Engineer: The target is an LmbE family N-acetylglucosaminyl deacetylase.

Target sequence: MSSRRNFVKTTAAGLGLLTLPGILSADPRNPLEKKKIVCVGAHPDDPESGCGGTLAKLANAGHEVTIIYLTTGEAGIPGTGHDEAARIRKQEAINACKILNAKPVFAGQIDGDTFVSNETLKHVQDLIAAERPHLVFTHWPIDSHKDHQCASLLTIQTWVRSDNKFPLYFFEVCVGEQTMGFKPTDFIDITDTQEQKRKSVYCHTSQDPPGIYGCGHASMEEFRGRELGVKAAEGFVRMTGKGMGGFSA

Starting minibinder: RRRRYSRAERREVLRAFLALWRMFKREFGLGDDVDEDEREEAFEEFRDALLDSIRRFLLYRFLGDADAADEAFDRQREMLDDVFDEVRRF

In silico complex, binder last:
Amino acid sequence: MSSRRNFVKTTAAGLGLLTLPGILSADPRNPLEKKKIVCVGAHPDDPESGCGGTLAKLANAGHEVTIIYLTTGEAGIPGTGHDEAARIRKQEAINACKILNAKPVFAGQIDGDTFVSNETLKHVQDLIAAERPHLVFTHWPIDSHKDHQCASLLTIQTWVRSDNKFPLYFFEVCVGEQTMGFKPTDFIDITDTQEQKRKSVYCHTSQDPPGIYGCGHASMEEFRGRELGVKAAEGFVRMTGKGMGGFSA
Amino acid sequence: RRRRYSRAERREVLRAFLALWRMFKREFGLGDDVDEDEREEAFEEFRDALLDSIRRFLLYRFLGDADAADEAFDRQREMLDDVFDEVRRF
Repeated sequence: MSSRRNFVKTTAAGLGLLTLPGILSADPRNPLEKKKIVCVGAHPDDPESGCGGTLAKLANAGHEVTIIYLTTGEAGIPGTGHDEAARIRKQEAINACKILNAKPVFAGQIDGDTFVSNETLKHVQDLIAAERPHLVFTHWPIDSHKDHQCASLLTIQTWVRSDNKFPLYFFEVCVGEQTMGFKPTDFIDITDTQEQKRKSVYCHTSQDPPGIYGCGHASMEEFRGRELGVKAAEGFVRMTGKGMGGFSA
Repeated sequence: RRRRYSRAERREVLRAFLALWRMFKREFGLGDDVDEDEREEAFEEFRDALLDSIRRFLLYRFLGDADAADEAFDRQREMLDDVFDEVRRF
């Protein structure tokens, strides 16, 4: 990609040019209503790592973004009691959501012991329905982590029960170790929000952000960027079905 | 139904585009001593890149509804072209 084109793209974003009233508003007599975006992830850091750049772009474009965390990730701080770890990781997620301009919601399942039942499906379904989403993201389901699988299945079943009312996209996490067989159908250029994403992931100080982001997700963004012909991208698989709504760049 | 832009809206867009153009020229060494053809070619590249950025932004604003995004882009295109005409003089 041309360095001149990259300079224009990133510098226009940095100047706030794209949010000017003359650019943002399509029709001042019928202003575009904010749309609702929901991301369902298993643990604090999963949504930020998998699709934080895309979520930031949507929030920056004026939409309301809600991140539903299935758990507080309370088993994920060695040597720390689960109640204290839950408080720490919940605050880290709140801080990360502030960076992304998103609203956190916690579904209250137990880290490492998540499950699908009629009750847990009803609960997650109600949390998603309360947002009346126009677009939903969740984990790619072919994943080695049980909680990622569980968050994915609960979201897929919500989609099925809604009669495919909203477009559903899957994101990848922990590349090479957890997400498997992921073949993106959609790519989102995150060159202008990559730094915002990085800052949000780095809010999870208990989770070794340099290891999570620097040694893994940063390289994935570069790889997906080469597939799209840009500096950095996030890849998604779109759930196929009767659902409509192309979200692509 | 053509969108009408206030003087303030147009001025704000012009100010931002000029700032970006000046930064672009500084970054890529396009001072007054550069060949006119080279500077004009660079401006066209600058304009095309910025128009692409605006069009892509509108696509996200309309959640991938390409028809709505194209309509929004088309409604503001005349104002954008006028602004670019002013910017290229600098």

Analyst: Every structure and binding outcome here is a computational prediction, with no assay behind it.

Engineer: The first mutant puts tyrosine in place of the binder's Leu20, which rests against target Thr11, Ala12 and Leu15, and leucine in place of Phe46, which grazes target Val8. What happens?

Analyst: It is predicted to bind worse than the start and has no reliable pose. Tyrosine may fit poorly against that target helix, but either change could be responsible.

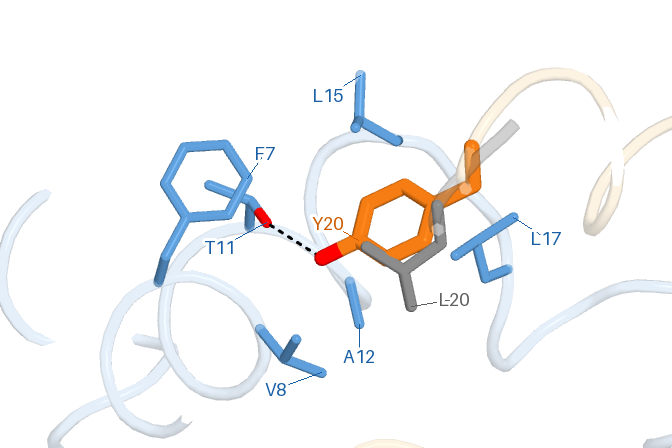
Tyrosine in place of Leu20 near target Thr11, Ala12 and Leu15, with the old side chain gray, the new one orange and target residues blue. These views use one predicted model apiece and draw its polar contacts as dashes; some don't hold up in repeat predictions, and the text doesn't count them.

Engineer: What about glutamate in place of Ser53, on the binder's second helix? The serine only brushes target Lys9 and Leu18.

Analyst: Predicted binding is essentially unchanged. Glutamate lies against target Lys9 without forming a salt bridge, and the start remains the running best.

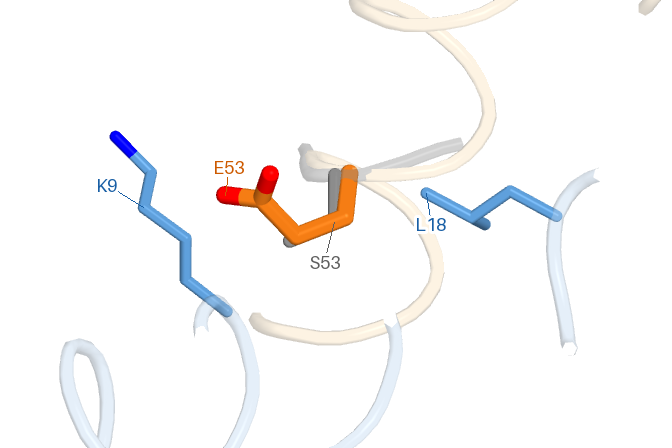
Glutamate in place of Ser53, with target Lys9 and Leu18.

Engineer: And proline in place of Leu80, a third-helix residue that scarcely reaches target Ile23?

Analyst: Predicted affinity falls, and the pose becomes uncertain. Proline lacks the backbone hydrogen that a helix uses for bonding, so the cost probably lies in the binder's fold.

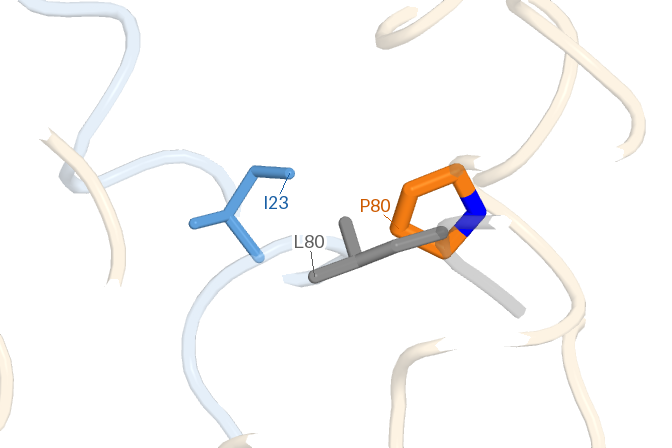
Proline in place of Leu80, with target Ile23.

Engineer: The binder's Met23, in the first helix, touches target Phe7, Thr11 and Leu15. How does leucine do in its place?

Analyst: It is predicted to bind about as well, and methionine stays. Leucine reaches only target Phe7, which suggests that methionine's other contacts add little.

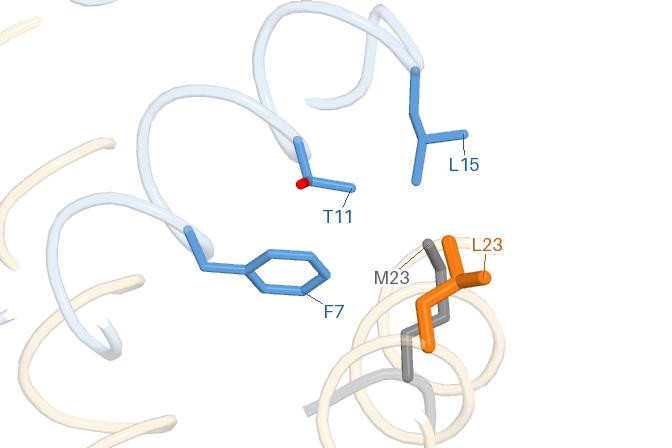
Leucine in place of Met23, with target Phe7, Thr11 and Leu15.

Engineer: Suppose the second helix takes tyrosine in place of Ile54, which contacts target Ile23, and arginine in place of Leu59, which has no lasting target contact.

Analyst: Predicted binding is improved, and this mutant becomes the running best. Tyr54 spans target Leu18 and Ile23, while Arg59 has no regular partner. The ring may cover that hydrophobic patch more fully, but neither change can be credited alone.

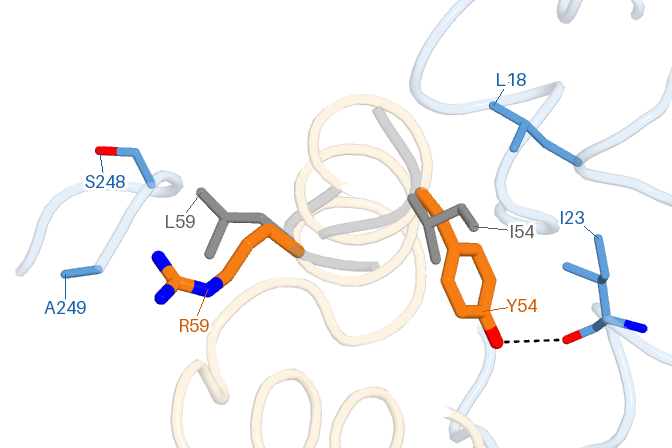
Tyrosine in place of Ile54 and arginine in place of Leu59, with target Leu18, Ile23, Ser248 and Ala249.

Engineer: On that background, what does glutamine do in place of Ser53, with its faint contacts to target Lys9 and Leu18?

Analyst: Predicted affinity falls sharply, with no dependable pose. The similarly sized glutamate is tolerated in the starting design, and the contacts don't explain the difference.

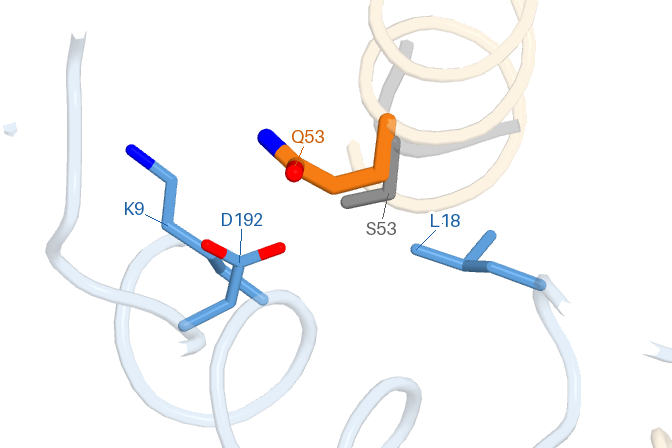
Glutamine in place of Ser53, with target Lys9, Leu18 and Asp192.

Engineer: Next is glutamate in place of Arg56, on the second helix. In the start, that arginine pairs with target Asp189 and sits near target Lys9, but in the running best it has no steady partner.

Analyst: This mutant is predicted to bind far better and takes over as the running best. Glu56 forms salt bridges with target Lys9 and Lys57. Attraction to the lysines seems to outweigh repulsion from the target's nearby Asp189.

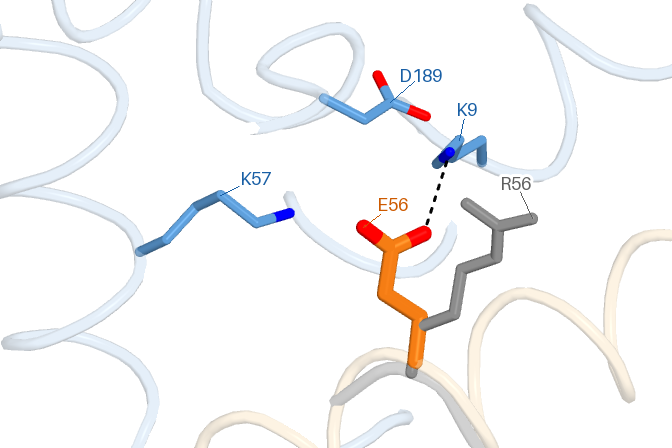
Glutamate in place of Arg56, with target Lys9, Lys57 and Asp189.

Engineer: How about serine in place of the first helix's Glu9, which touches target Gly22, with isoleucine in place of Tyr54, now against target Leu18?

Analyst: Predicted binding holds level, so the running best keeps Glu9 and Tyr54. Ser9 skims target Pro21 and Gly22, and Ile54 reaches target Leu18 and Ile23. That patch apparently accepts a branched hydrophobic side chain as well as a ring.

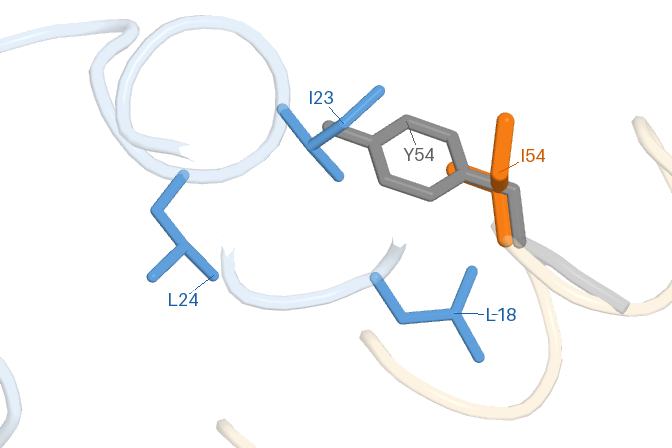
Isoleucine in place of Tyr54, with target Leu18, Ile23 and Leu24.

Engineer: Consider tyrosine in place of Phe28 and arginine in place of Ala49. The phenylalanine, in the first helix, covers target Ser3, Arg4 and Phe7. The alanine, in the second, meets target Arg5 and Val8.

Analyst: Predicted binding is greatly reduced, and no clear pose emerges. Arginine could crowd a snug site and repel target Arg5, though the tyrosine's hydroxyl may also contribute.

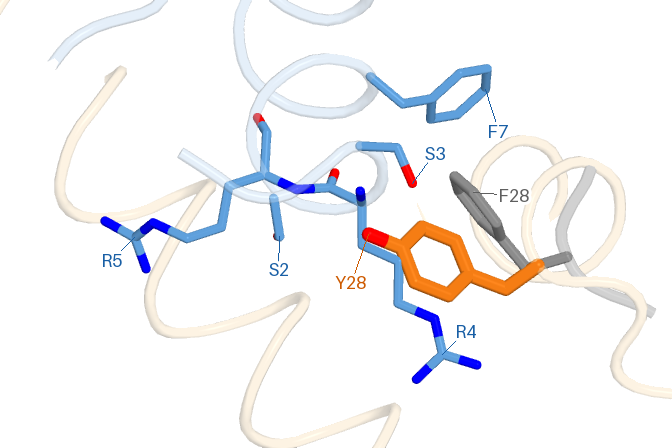
Tyrosine in place of Phe28, overlaid on the earlier design's pose, with target Ser3, Arg4 and Phe7.

Engineer: What of histidine in place of Glu27, which leans on target Phe7, plus asparagine in place of Glu45, which hydrogen-bonds to target Ser2 and forms a salt bridge with target Arg4?

Analyst: The mutant is predicted to bind much worse and cannot be placed confidently. Asparagine is shorter and neutral, so losing the salt bridge is a plausible cause, although the histidine's effect isn't separated.

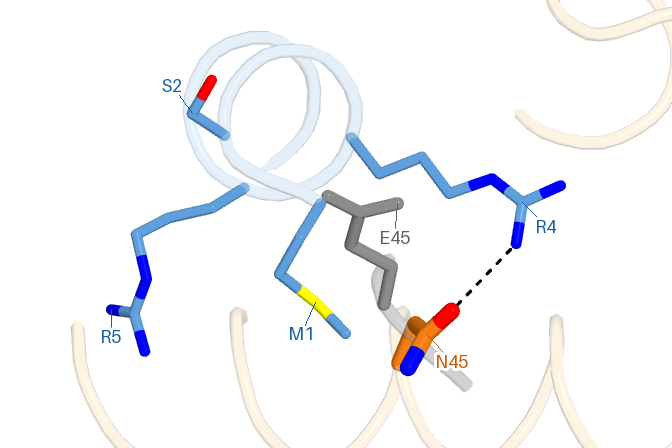
Asparagine in place of Glu45, with target Ser2, Arg4 and Arg5.

Engineer: Now take alanine in place of Glu56, the partner of target Lys9 and Lys57, and leucine in place of Tyr60. That tyrosine lies against target Lys57 and Ile188, with a backbone hydrogen bond to target His63.

Analyst: Predicted affinity drops steeply. Ala56 makes no lasting contact, while Leu60 keeps target Lys57 and the backbone bond but loses Ile188. Given what glutamate does alone at binder position 56, the missing salt bridges probably matter.

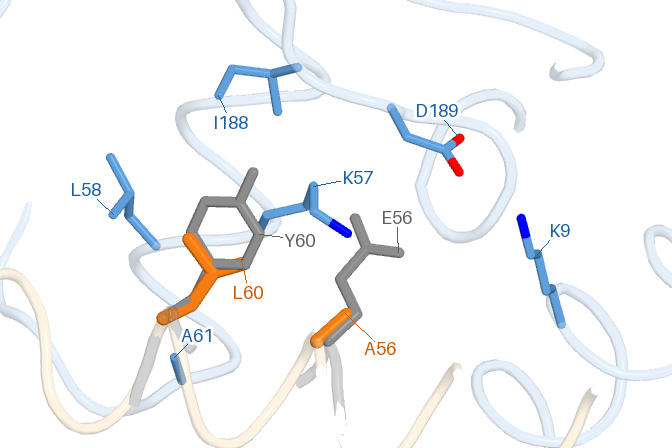
Leucine in place of Tyr60 and alanine in place of Glu56, with target Lys9, Lys57 and Ile188.

Engineer: And phenylalanine in place of Leu20, with glutamate in place of Phe57? The leucine now touches target Thr11, Ala12 and Leu17. The binder's Phe57, on the second helix, sits among target Leu18, Thr19, Leu24 and Ala61.

Analyst: Predicted binding is far weaker, with no trustworthy pose. Burying a charge in that mostly nonpolar patch is likely costly, and the larger residue at binder position 20 may add crowding.

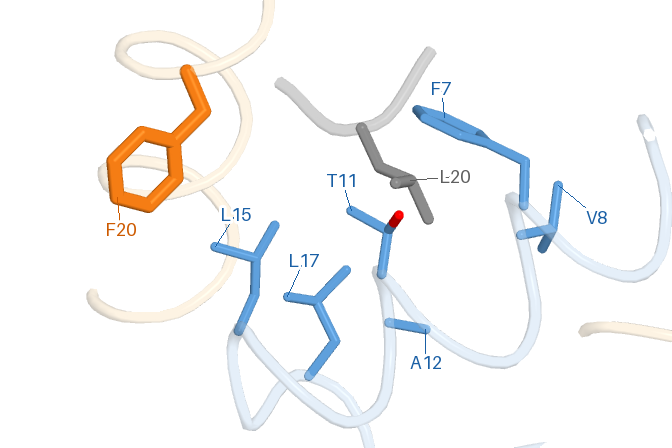
Phenylalanine in place of Leu20, overlaid on the earlier design's pose, with target Thr11, Ala12, Leu15 and Leu17.

Engineer: What follows from tyrosine in place of Arg3, a loop residue currently without a stable contact, and tryptophan in place of Ser53, still just grazing target Lys9 and Leu18?

Analyst: Predicted affinity rises, and both changes enter the running best. Tyr3 meets target Asp27. Trp53 contacts target Lys9, Ala12, Leu17 and Leu18 and hydrogen-bonds to Asp192, although binder Glu56 loses its bridge to target Lys9. The indole appears to fill space that serine leaves empty, but the tyrosine may share the credit.

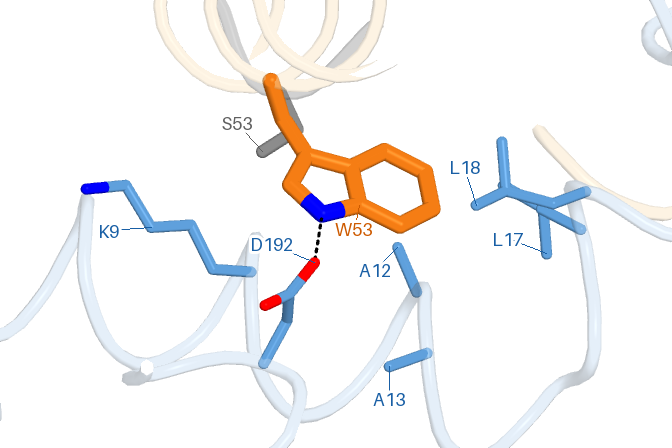
Tryptophan in place of Ser53, with target Lys9, Ala12, Leu17, Leu18 and Asp192.

Engineer: With those contacts as the baseline, how does glutamate fare in place of Trp53?

Analyst: It is predicted to bind worse, so tryptophan stays. Glu53 gains a salt bridge with target Lys9, but loses target Ala12 and Leu17 and puts a negative charge beside Asp192. This single change suggests that filling the site and donating a hydrogen bond are worth more than pairing with the lysine.

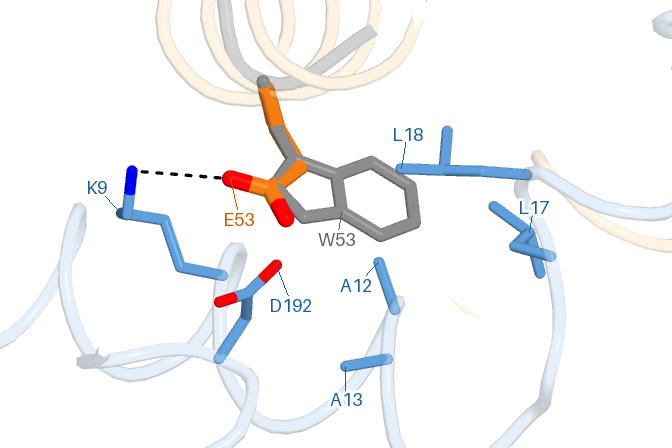
Glutamate in place of Trp53, with target Lys9, Ala12, Leu17, Leu18 and Asp192.

Engineer: Another mutant has tryptophan in place of Phe28, over target Ser3, Arg4 and Phe7, and tyrosine in place of Arg61. That arginine ends the second helix, touching target Leu32 and making hydrogen bonds involving backbone atoms with target Ala61 and His63.

Analyst: Predicted binding is reduced. Trp28 keeps the same neighbors. Tyr61 gives up the bond to target Ala61, but adds contacts with target Pro21 and Leu24 and bonds to the backbone of Asn30 and Leu32. The contacts don't readily explain the decline.

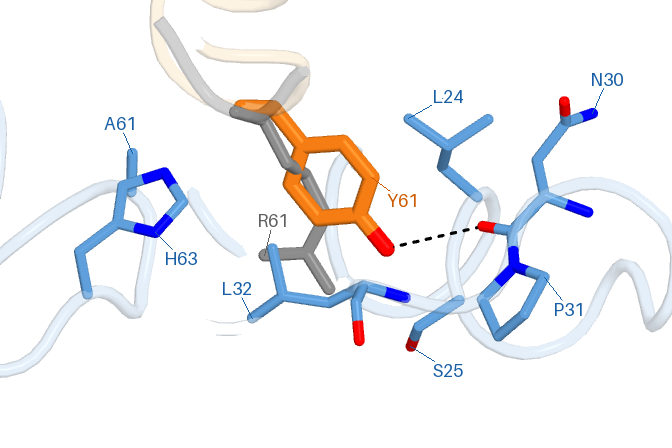
Tyrosine in place of Arg61, with target Leu24, Asn30, Leu32, Ala61 and His63.

Engineer: What about glutamine in place of that same Phe28, with aspartate in place of Leu30, a loop residue that lightly touches target Arg4?

Analyst: There is a large fall in predicted affinity. Gln28 retains target Arg4 but loses Ser3 and Phe7, and Asp30 finds no steady partner. Losing the aromatic packing against target Phe7 is a likely contributor.

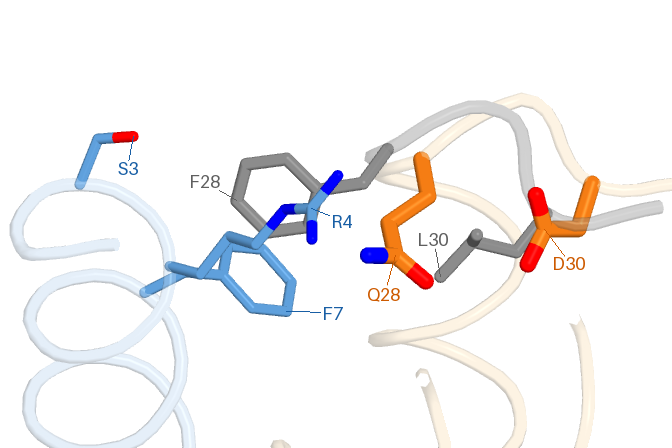
Glutamine in place of Phe28 and aspartate in place of Leu30, with target Ser3, Arg4 and Phe7.

Engineer: Suppose serine goes in place of Glu56, now bridged to target Lys57, and glutamate in place of Arg61, beside target Leu32, Ala61 and His63.

Analyst: That mutant is predicted to bind far worse, and its pose is unresolved. Serine cannot keep the salt bridge, and glutamate cannot donate a hydrogen bond to a backbone carbonyl as arginine can. Either loss could matter.

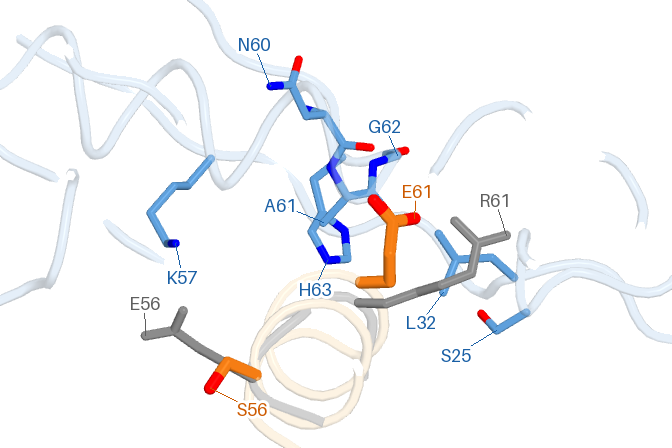
Glutamate in place of Arg61 and serine in place of Glu56, overlaid on the earlier design's pose, with target Leu32, Lys57, Ala61 and His63.

Engineer: And if glutamate in place of Arg61 comes with phenylalanine in place of Leu63, a loop residue nestled against target Lys35 and Leu58?

Analyst: Predicted binding again drops a long way, without a reliable pose. Suspicion falls on the shared Glu61, but it never appears alone, and phenylalanine may be too bulky here.

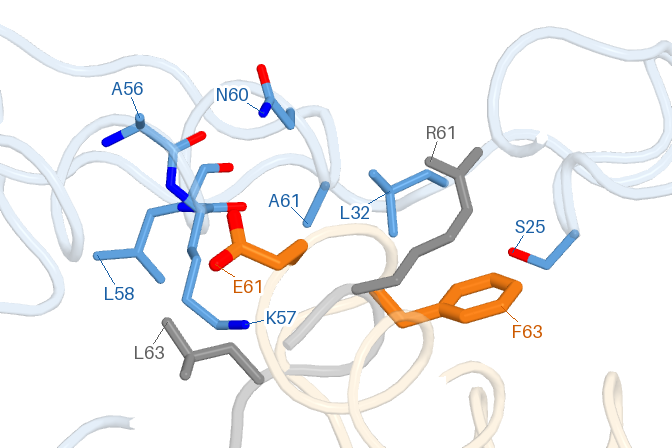
Phenylalanine in place of Leu63 and glutamate in place of Arg61, overlaid on the earlier design's pose, with target Leu32, Leu58 and Ala61.

Engineer: Which design comes out best overall?

Analyst: The one carrying Tyr3, Trp53, Tyr54, Glu56 and Arg59. It has a confidently modelled interface and is predicted to bind far better than the start.

Its sequence: RRYRYSRAERREVLRAFLALWRMFKREFGLGDDVDEDEREEAFEEFRDALLDWYREFLRYRFLGDADAADEAFDRQREMLDDVFDEVRRF

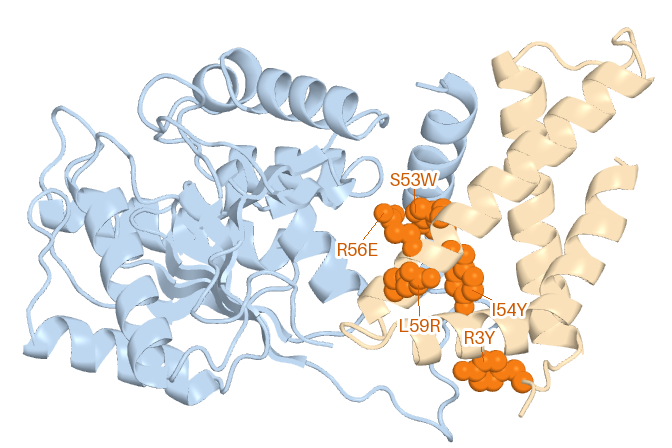
The whole final complex, with the target pale blue, the binder pale orange and side chains that differ from the start as orange spheres.

Engineer: So what does this target want from a binder?

Analyst: The predictions most clearly favor tryptophan at binder position 53, between the target's Leu17, Leu18 and Asp192, and glutamate at 56, facing target Lys57. Binder position 23 accepts methionine or leucine, and 54 appears to accept tyrosine or isoleucine.

On the less direct evidence of paired changes, they favor keeping the binder's hydrophobic Leu20, Phe28, Phe57, Tyr60 and Leu63, along with a small residue at 49. They also favor glutamate at 45 for target Arg4, and arginine at 61 for the target's backbone.

In the binder, they disfavor proline at 80 and glutamine at 53. Mutants with an acid at 57 or 61, arginine at 49, glutamine at 28 or a small neutral residue at 56 are also predicted to bind much worse, though each carries a second change.